# Design review of a minibinder against an archaeal Trm112 family protein

The target was a Trm112 family protein from Archaea.

Target sequence: MKYRLMDLLACPMCKHFPLKLLVFSEREIDRKLSQEDKKPLCELYCTYKSAFTKDLDSLPPCEECIRHEIEEGMLYCESCNRWYPIIDEIPRMLPDKLRKEEDDIKFLEKYKDKIPKSILTNGVPFRLK

Starting binder sequence: NLLLEIFLKYFLITLEEGISEKEAERIFKENFDLIKEAYDDFAKDNPEYVDIHYEGYKGARLGNPFGRRIFVSTTVVMITYALDYIKEHQ

Predicted structure:
């Protein structure tokens, strides 16, 4: 998953934008901007700088940003407290009924030292006790 | 399913390689039947997601940036579900 994808992702349940991103692991890729690429690449929100594009003082480092591929991480909705794991580079934005508690708890335990305590204790649909 | 995996990779590559949003939307429309098949299987219990996805699609066609985001996000949901569904039914 690229950081740029966050500019296009809203919560599929409550429609809130932007989502928050936590990165647990990533790899580097030899990837370059094309001549046709707009600057900045993102329309509304630069997740790499954690700011709306209209509020940036200077162009963000999109050439550096696109060289990252997020392997494992988390998307978090501050509006409804839902979280979604990124596993094997795929944002797994499944609805509550399709979430598997055992797998979700295992994921939270694996990364508990990197996840804010508020998410660990208040996250939806599943959380640590 | 190989076609579904190509779709997911193409979608992510398309958005990250700087292909226009119009071109990305066209490619998703051309392959939407496979995504819709998977979506129909889970929509039996979650009809509200069909409504959300369709509202996103209509907004995206009109150039609404939030409609586009809802369409993209619910498309990612459907692709993820379809990949899991295929694995569980092999």
């Amino acid at each position: 998953m690229k950081y740029r994808l966050m500019d296009l992702l809203a919560c599929p349940m409550c429609k809130h934008f932007p989502l928050k991103l936590l990165v647990f692991s990533e790899r580097e890729i030899d990837r370059k901007l094309s001549q046709e690429d707009k600057k900045p690449l993102c329309e509304l929100y630069c997740t790499y700088k954690s700011a709306f594009t209209k509020d940036l003082d200077s162009l963000p480092p999109c050439e550096e940003c696109i060289r990252h591929e997020i392997e494992e991480g988390m998307l978090y909705c501050e509006s409804c407290n839902r979280w979604y794991p990124i596993i094997d580079e795929i944002p797994r934005m499944l609805p509550d009924k399709l979430r598997k508690e055992e797998d979700d708890i295992k994921f939270l335990e694996k990364y508990k030292d990197k996840i804010p305590k508020s998410i660990l204790t208040n996250g939806v649909p599943f959380r640590l006790k | 399913n190989l076609l579904l995996e190509i779709f997911l990779k193409y979608f992510l590559i398309t958005l990250e390689e700087g292909i226009s949003e119009k071109e990305a939307e066209r490619i998703f429309k051309e392959n939407f039947d496979l995504i819709k098949e998977a979506y129909d299987d889970f929509a039996k219990d979650n009809p509200e997601y069909v409504d959300i996805h369709y509202e996103g699609y209509k907004g995206a066609r009109l150039g609404n940036p939030f409609g586009r985001r809802i369409f993209v996000s619910t498309t990612v949901v459907m692709i993820t579900y379809a990949l899991d569904y295929i694995k569980e039914h092999q």

Every structure described here, and every gain, loss or lack of change in binding, was computed rather than measured.

## Round 1: N46->Q

The substitution N46->Q lengthened an amide side chain in a binder loop, where asparagine had only grazed target K97. Predicted binding held steady against the starting design.

Q46 rested against target P95, while the backbone hydrogen bond from neighbouring binder D45 to target K97 disappeared. The gain and the loss may have cancelled out. The starting design remained the best design so far.

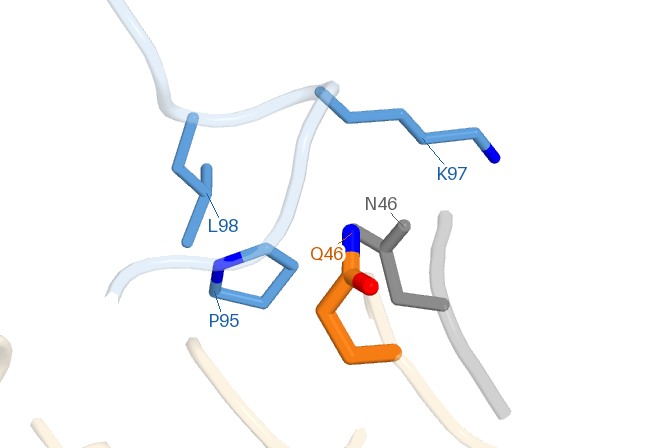
N46->Q, with the old side chain in gray, the new one in orange and target P95, K97 and L98 in blue. Each close-up shows one of several predicted models, with close polar atoms joined by dashes; the text follows the consensus of the predictions, so the two can differ.

## Round 2: D84->W

Binder D84, in helix 4, formed a salt bridge with target R92. When D84->W put a large aromatic ring in its place, modelled binding stayed put.

W84 found no lasting partner. Elsewhere, binder F42 and V77 met target P95 and binder E55 paired with target K15, while contacts with target R31 and L98 lapsed. The bridge to R92 appeared dispensable in this setting, but the tryptophan offered no advantage and was not kept.

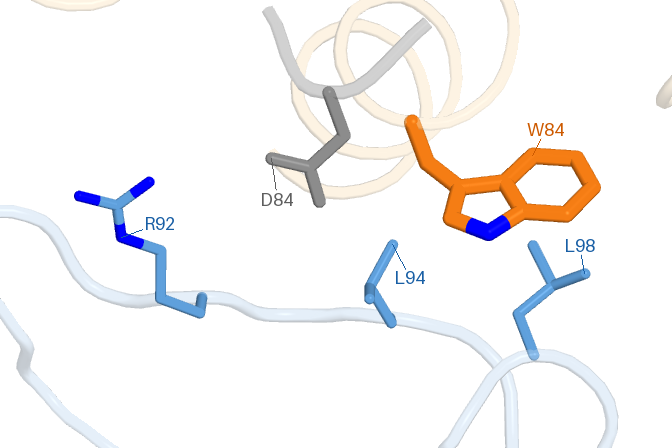
D84->W beside target R92, L94 and L98.

## Round 3: R69->G

R69->G removed a side chain from binder helix 4. The arginine had formed salt bridges with target D7 and E43, hydrogen-bonded to the D7 backbone and lain against target L8, F17 and L44. The variant's predicted grip loosened greatly.

G69 only brushed target L8 and A10, and the binder shifted on the target. New contacts with target I90, P95 and K97 did not compensate. Arginine probably suited this site because its charged tip met the acidic residues while its long stem covered the hydrophobic ones. Glycine may also have weakened the helix. R69 was retained.

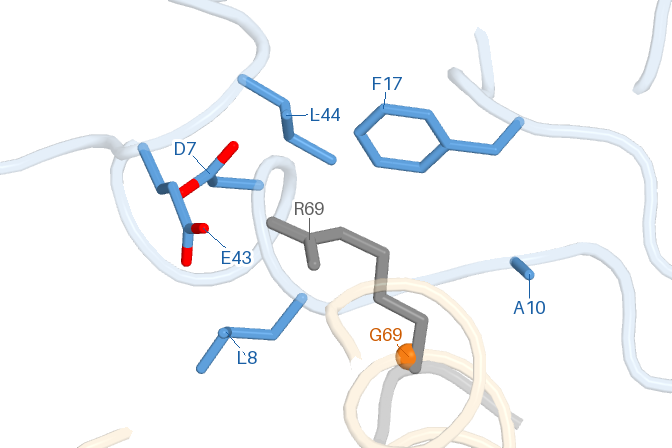
R69->G among target D7, L8, A10, F17, E43 and L44.

## Round 4: L15->R

Binder L15, in helix 1, sat against target L8. This round considered L15->R, an exchange of a hydrophobic side chain for a charged one, which tended to leave computed binding alone.

R15 made no persistent contact with the target, and binder F42 picked up target P95. The leucine's contact apparently contributed little. The substitution was set aside.

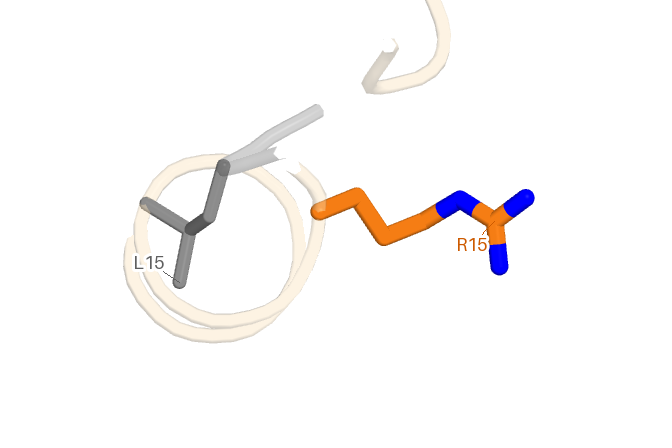
L15->R, with the old binder laid onto the new pose and no target residue near enough to be drawn.

## Round 5: T80->Y

T80->Y placed a bulky ring in binder helix 4, where threonine had nestled against target R92 and L94. As a result, predicted affinity was lost.

Y80 kept the L94 contact and hydrogen-bonded to the backbone of target P91. However, target R92 lost both its packing at this position and its salt bridge to binder D84. Losing that bridge had been tolerated in round 2, so a poor fit of the larger side chain seemed the likelier cause. T80 stayed.

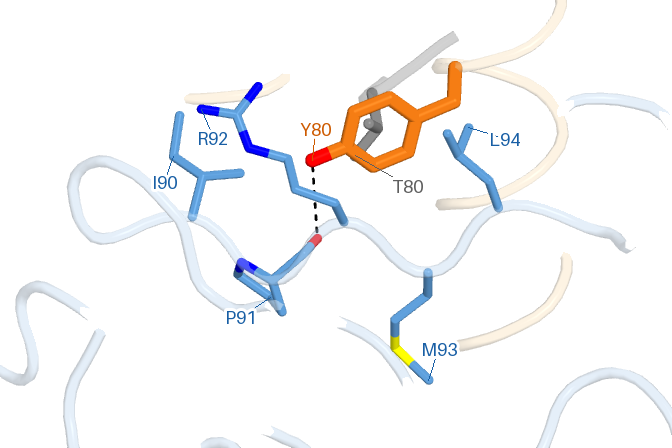
T80->Y alongside target I90, P91, R92, M93 and L94.

## Round 6: I70->T

Binder I70, in helix 4, leaned on target K15, and I70->T made it smaller and more polar. In the predictions, the variant seemed to bind about as strongly as the best design so far.

T70 scarcely reached the lysine, while binder V77 gained a contact with target P95. Close packing on target K15 from this position did not appear essential. The threonine was not carried forward.

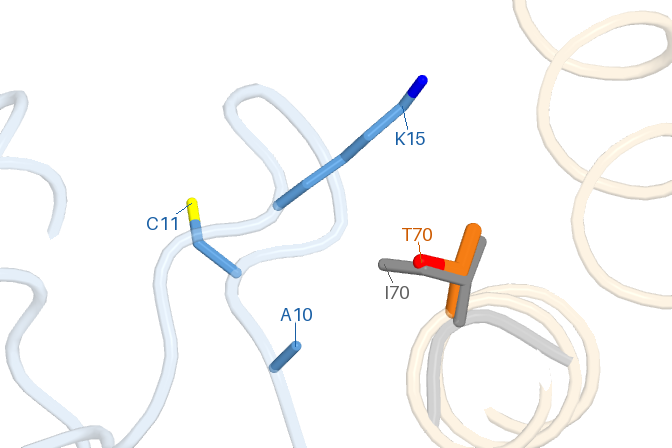
I70->T near target A10, C11 and K15.

## Round 7: S73->I

S73->I replaced a small polar residue in binder helix 4 with a branched hydrophobic one. The serine had hydrogen-bonded to the backbone of target A10. Predicted binding deteriorated against the best design so far.

I73 touched target L9, A10 and P12 but could not supply the hydrogen bond. Binder V77 exchanged target P12 and M93 for P95, and binder Y49 lost target M13. The isoleucine probably left a backbone group unpartnered while disturbing the packing around it. S73 was kept.

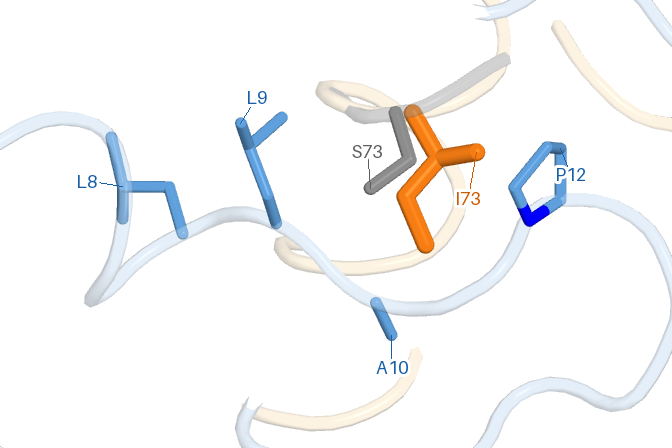
S73->I beside target L8, L9, A10 and P12.

## Round 8: D45->E

Binder D45, in helix 2, hydrogen-bonded through its backbone to target K97. When D45->E lengthened the acidic side chain, computed binding stayed where it was.

E45 made the same bond, as might be expected of a main-chain interaction, and binder F66 came against target K15. Side-chain length seemed to matter little here, and the substitution was not adopted.

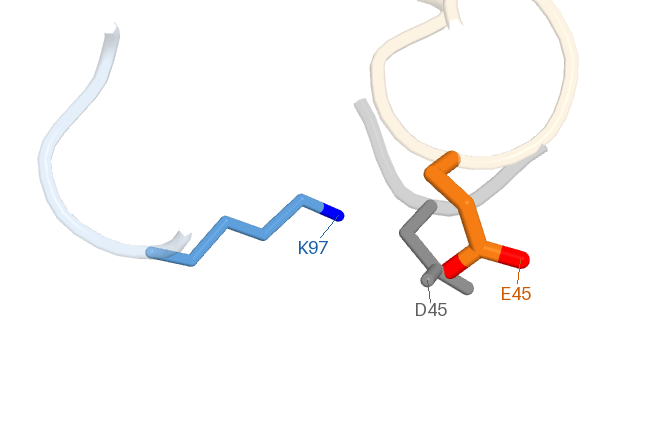
D45->E next to target K97.

## Round 9: I70->V

I70->V trimmed a carbon from the binder isoleucine that rested on target K15. The modelled grip neither tightened nor loosened.

V70 still reached the lysine. Binder F42 and V77 gained target P95, while binder Y49 lost target M13. Together with the threonine result, this suggested that the position accepted smaller branched residues, whether polar or not. The best design so far was unchanged.

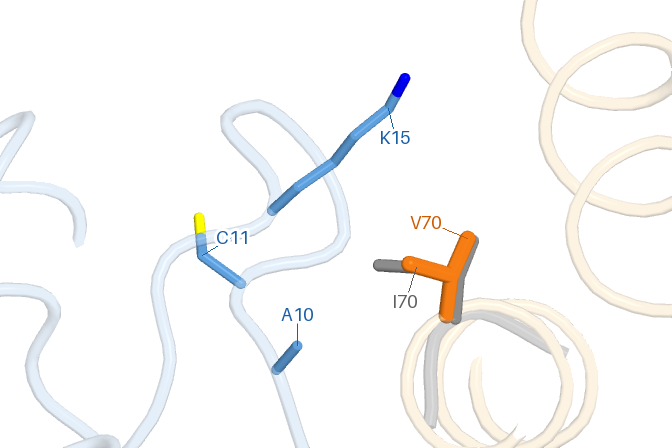
I70->V with target A10, C11 and K15.

## Round 10: L12->I

Binder L12, in helix 1, lay against target L5. Next came L12->I, which moved the side chain's branch point and tended to leave predicted binding as it was.

I12 made only glancing contact with target L5, I90 and P91. Binder F42 met target P95, and binder E55 paired with target K15. Either the original contact was minor or these additions offset its weakening. The leucine remained.

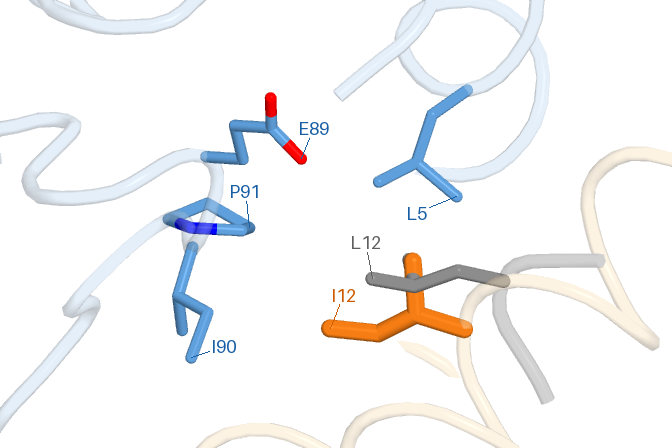
L12->I near target L5, E89, I90 and P91.

## Round 11: L15->H

L15->H put a polar ring in place of the binder leucine that touched target L8. Computed affinity was neither gained nor lost as a result.

H15 just skimmed target K2, and binder F42 again reached target P95. Histidine and arginine had now both given up the leucine's contact without a clear cost, suggesting that this position did not need to be hydrophobic. The histidine was not kept.

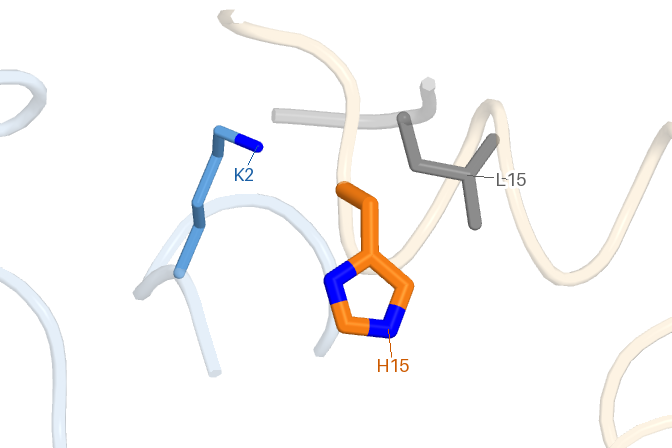
L15->H near target K2, with the old binder laid onto the new pose.

## Round 12: I13->V

I13->V shortened a residue in binder helix 1 that had no consistent contact with the target. It seemed from the modelling that the variant bound about as strongly as the best design so far.

V13 likewise stayed out of the interface, which probably explained the result. A salt bridge from binder E55 to target K15 appeared without evident benefit. The starting design still stood.

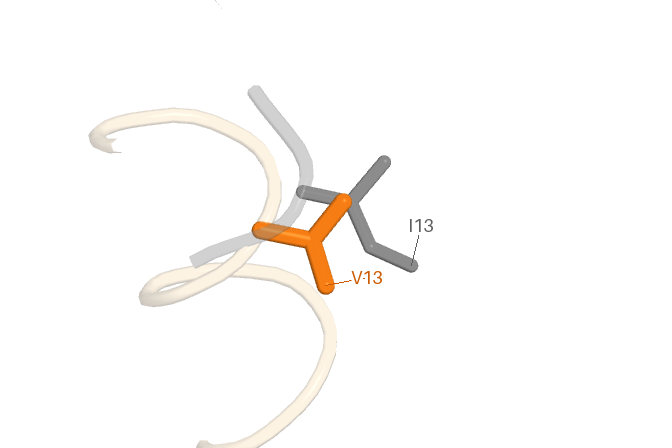
I13->V, with no target residue close enough to be drawn.

## Round 13: Y49->W

Binder Y49, in helix 3, rested on target M13 and P95. Y49->W enlarged its aromatic surface and removed its hydroxyl. Predicted binding improved greatly, and the variant became the best design so far.

The local contacts did not explain the gain, since W49 held no steady contact in this model. Changes appeared around the end of binder helix 1 instead. Binder G18 formed a backbone-to-backbone hydrogen bond with target K2, binder I19 met target P91, and binder E21 replaced E17 as the partner of target R31.

Later models that carried W49 placed it against target P12, M13 and P95. The broader ring may therefore have suited that nonpolar patch or helped the whole binder settle differently.

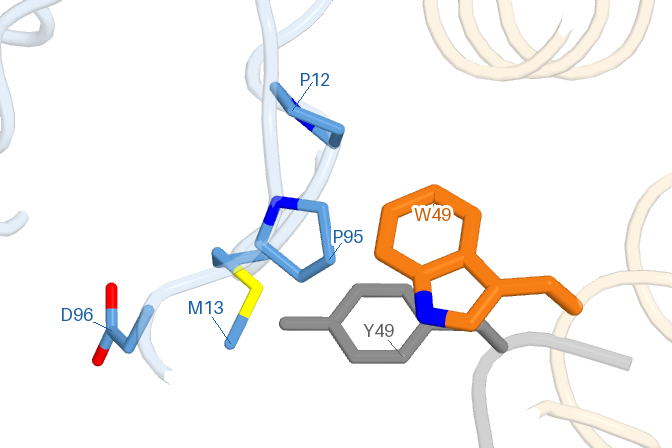
Y49->W with target P12, M13, P95 and D96.

## Round 14: F42->Y

In the design carrying W49, binder F42 of helix 2 sat against target L98. When F42->Y added a hydroxyl to the ring, predicted binding went down sharply.

Y42 kept target L98 and also reached P95, while binder V76 lost target P91. These modest changes did not readily account for so large a drop. One possibility was that the hydroxyl sat in nonpolar surroundings without a hydrogen-bond partner. F42 was retained.

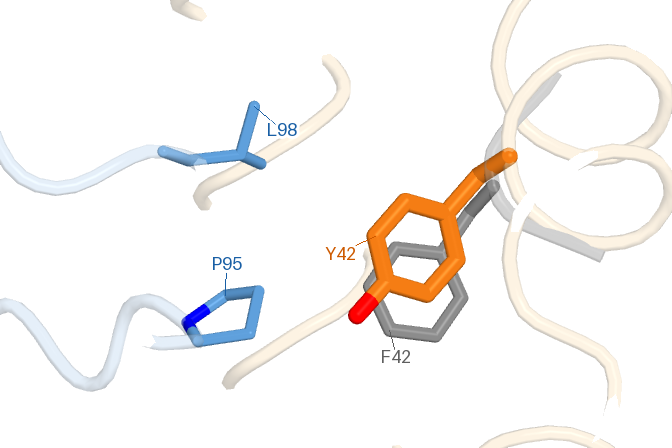
F42->Y beside target P95 and L98, with the old binder laid onto the new pose.

## Round 15: E21->D

E21->D shortened an acidic residue in the loop after binder helix 1, where glutamate formed a salt bridge with target R31. The variant's computed grip tightened.

D21 preserved the bridge, despite lying near the like charge of target E69. Binder E48 also paired with target K97, and binder V77 gained target P95. The shorter side chain may have held the bridge with less flexibility, although the distant changes could also have contributed. The best design so far now carried both W49 and D21.

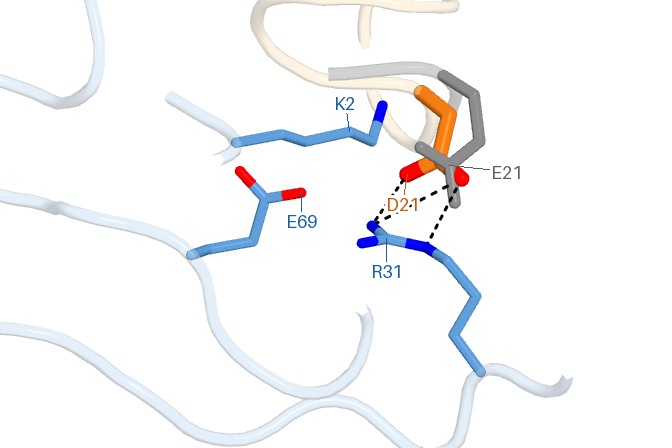
E21->D among target K2, R31 and E69.

## Round 16: T80->V

By this stage, binder T80 hydrogen-bonded to the backbone of target P91 as well as touching target R92 and L94. This round considered T80->V, a swap of hydroxyl for methyl, which worsened modelled binding.

V80 kept the packing but lost the hydrogen bond, and binder W49 came away from target P12, M13 and P95. Because valine has nearly the shape of threonine, the hydroxyl probably mattered. Tyrosine had bonded to the same backbone in round 5 and still fared worse, so the site seemed to favor small size as well. T80 stayed.

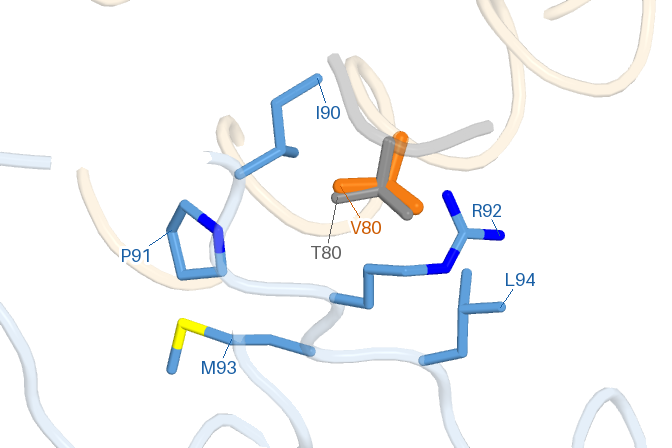
T80->V alongside target I90, P91, R92, M93 and L94.

## Round 17: G18->W

G18->W added a large side chain in binder helix 1, where glycine shared a backbone-to-backbone hydrogen bond with target K2. Predicted affinity was neither gained nor lost.

W18 kept that bond and also lay against target L5 and L8. The extra hydrophobic contact brought no clear return, which suggested that the backbone did the useful work at this position. The substitution was not carried forward.

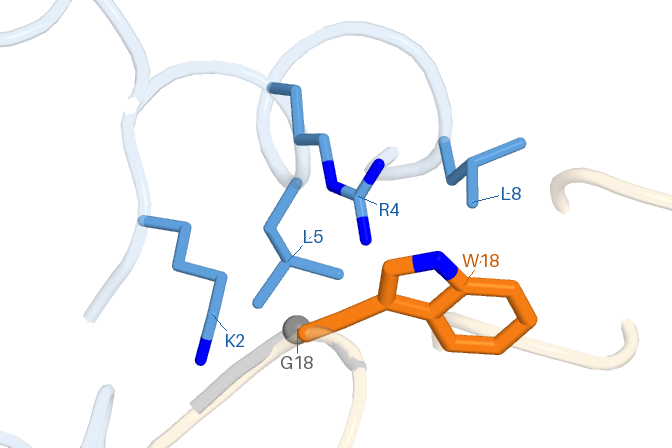
G18->W beside target K2, R4, L5 and L8.

## Round 18: E48->F

Binder E48, in helix 3, formed a salt bridge with target K97, and E48->F replaced its charge with an aromatic ring. The variant appeared, by prediction, to bind about as strongly as the best design so far.

F48 found no stable partner on the target. The bridge was probably worth little, as is common for charge pairs open to water, and so seemed unlikely to explain the gain in round 15. E48 remained.

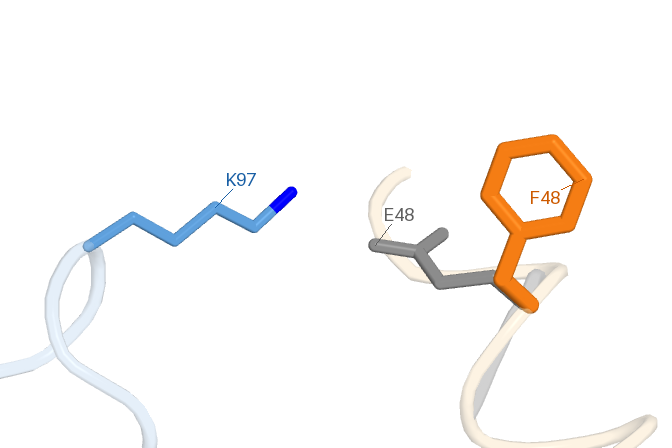
E48->F near target K97.

## Round 19: K22->Y

K22->Y removed a positive charge from the binder loop after helix 1, where lysine lay close to the similarly charged target R27. Computed binding held steady against the best design so far.

Y22 made no lasting contact with the target. Any repulsion from the flexible lysine had probably been weak, leaving little to gain by removing it. The substitution was not adopted.

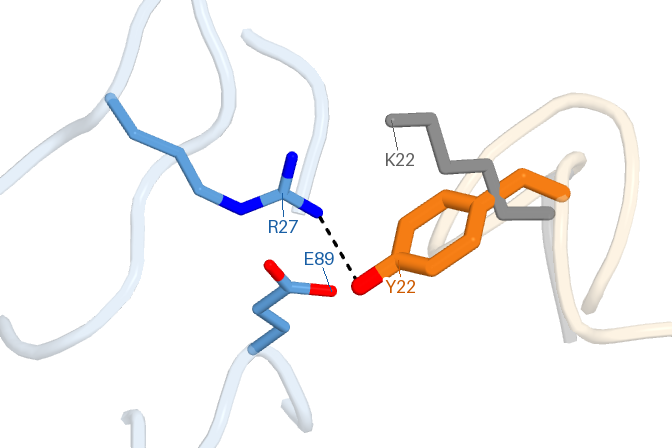
K22->Y with target R27 and E89.

## The final design and what the target favored

The best design overall combined Y49->W and E21->D. It was predicted to bind far better than the starting design, and its interface was modelled with confidence.

Final binder sequence: NLLLEIFLKYFLITLEEGISDKEAERIFKENFDLIKEAYDDFAKDNPEWVDIHYEGYKGARLGNPFGRRIFVSTTVVMITYALDYIKEHQ

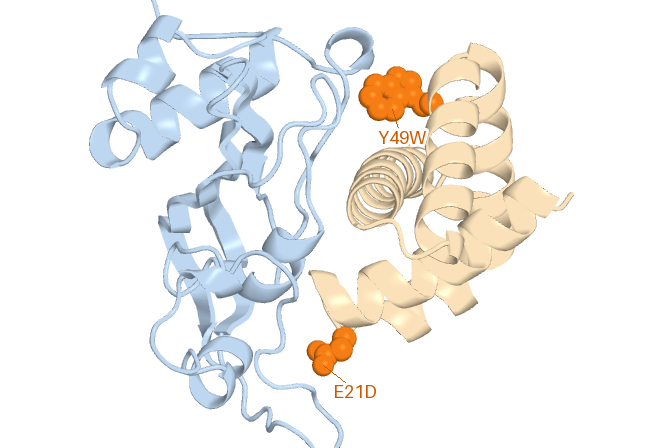
The whole final complex, with the target in pale blue, the binder in pale orange and the side chains from Y49->W and E21->D as orange spheres.

The predictions favored a binder whose helix 4 combined hydrophobic packing with well-placed polar groups. Binder position 69 was best served by arginine, which paired with target D7 and E43 while covering target L8, F17 and L44. Binder positions 73 and 80 favored small hydroxyl-bearing residues that could bond to the target backbone, at L8 and A10 for the serine and P91 for the threonine. Around them, binder V72, V76, V77, Y81 and L83 covered nonpolar target residues, although no substitutions tested them.

Outside that helix, the predictions favored tryptophan over tyrosine at binder position 49, facing target P12, M13 and P95, and phenylalanine over tyrosine at position 42. Aspartate was preferred to glutamate at binder position 21, opposite target R31. Binder residues 16 to 19 held the target's N-terminus through backbone hydrogen bonds.

The substitutions tried at binder positions 12, 13, 15, 18, 22, 45, 46, 48, 70 and 84 made little predicted difference, even when they added packing or removed a salt bridge. The changes to avoid, according to the predictions, were stripping the side chain from binder R69, putting a bulky hydrophobic residue at S73, enlarging T80 or removing its hydroxyl, and adding a hydroxyl to F42.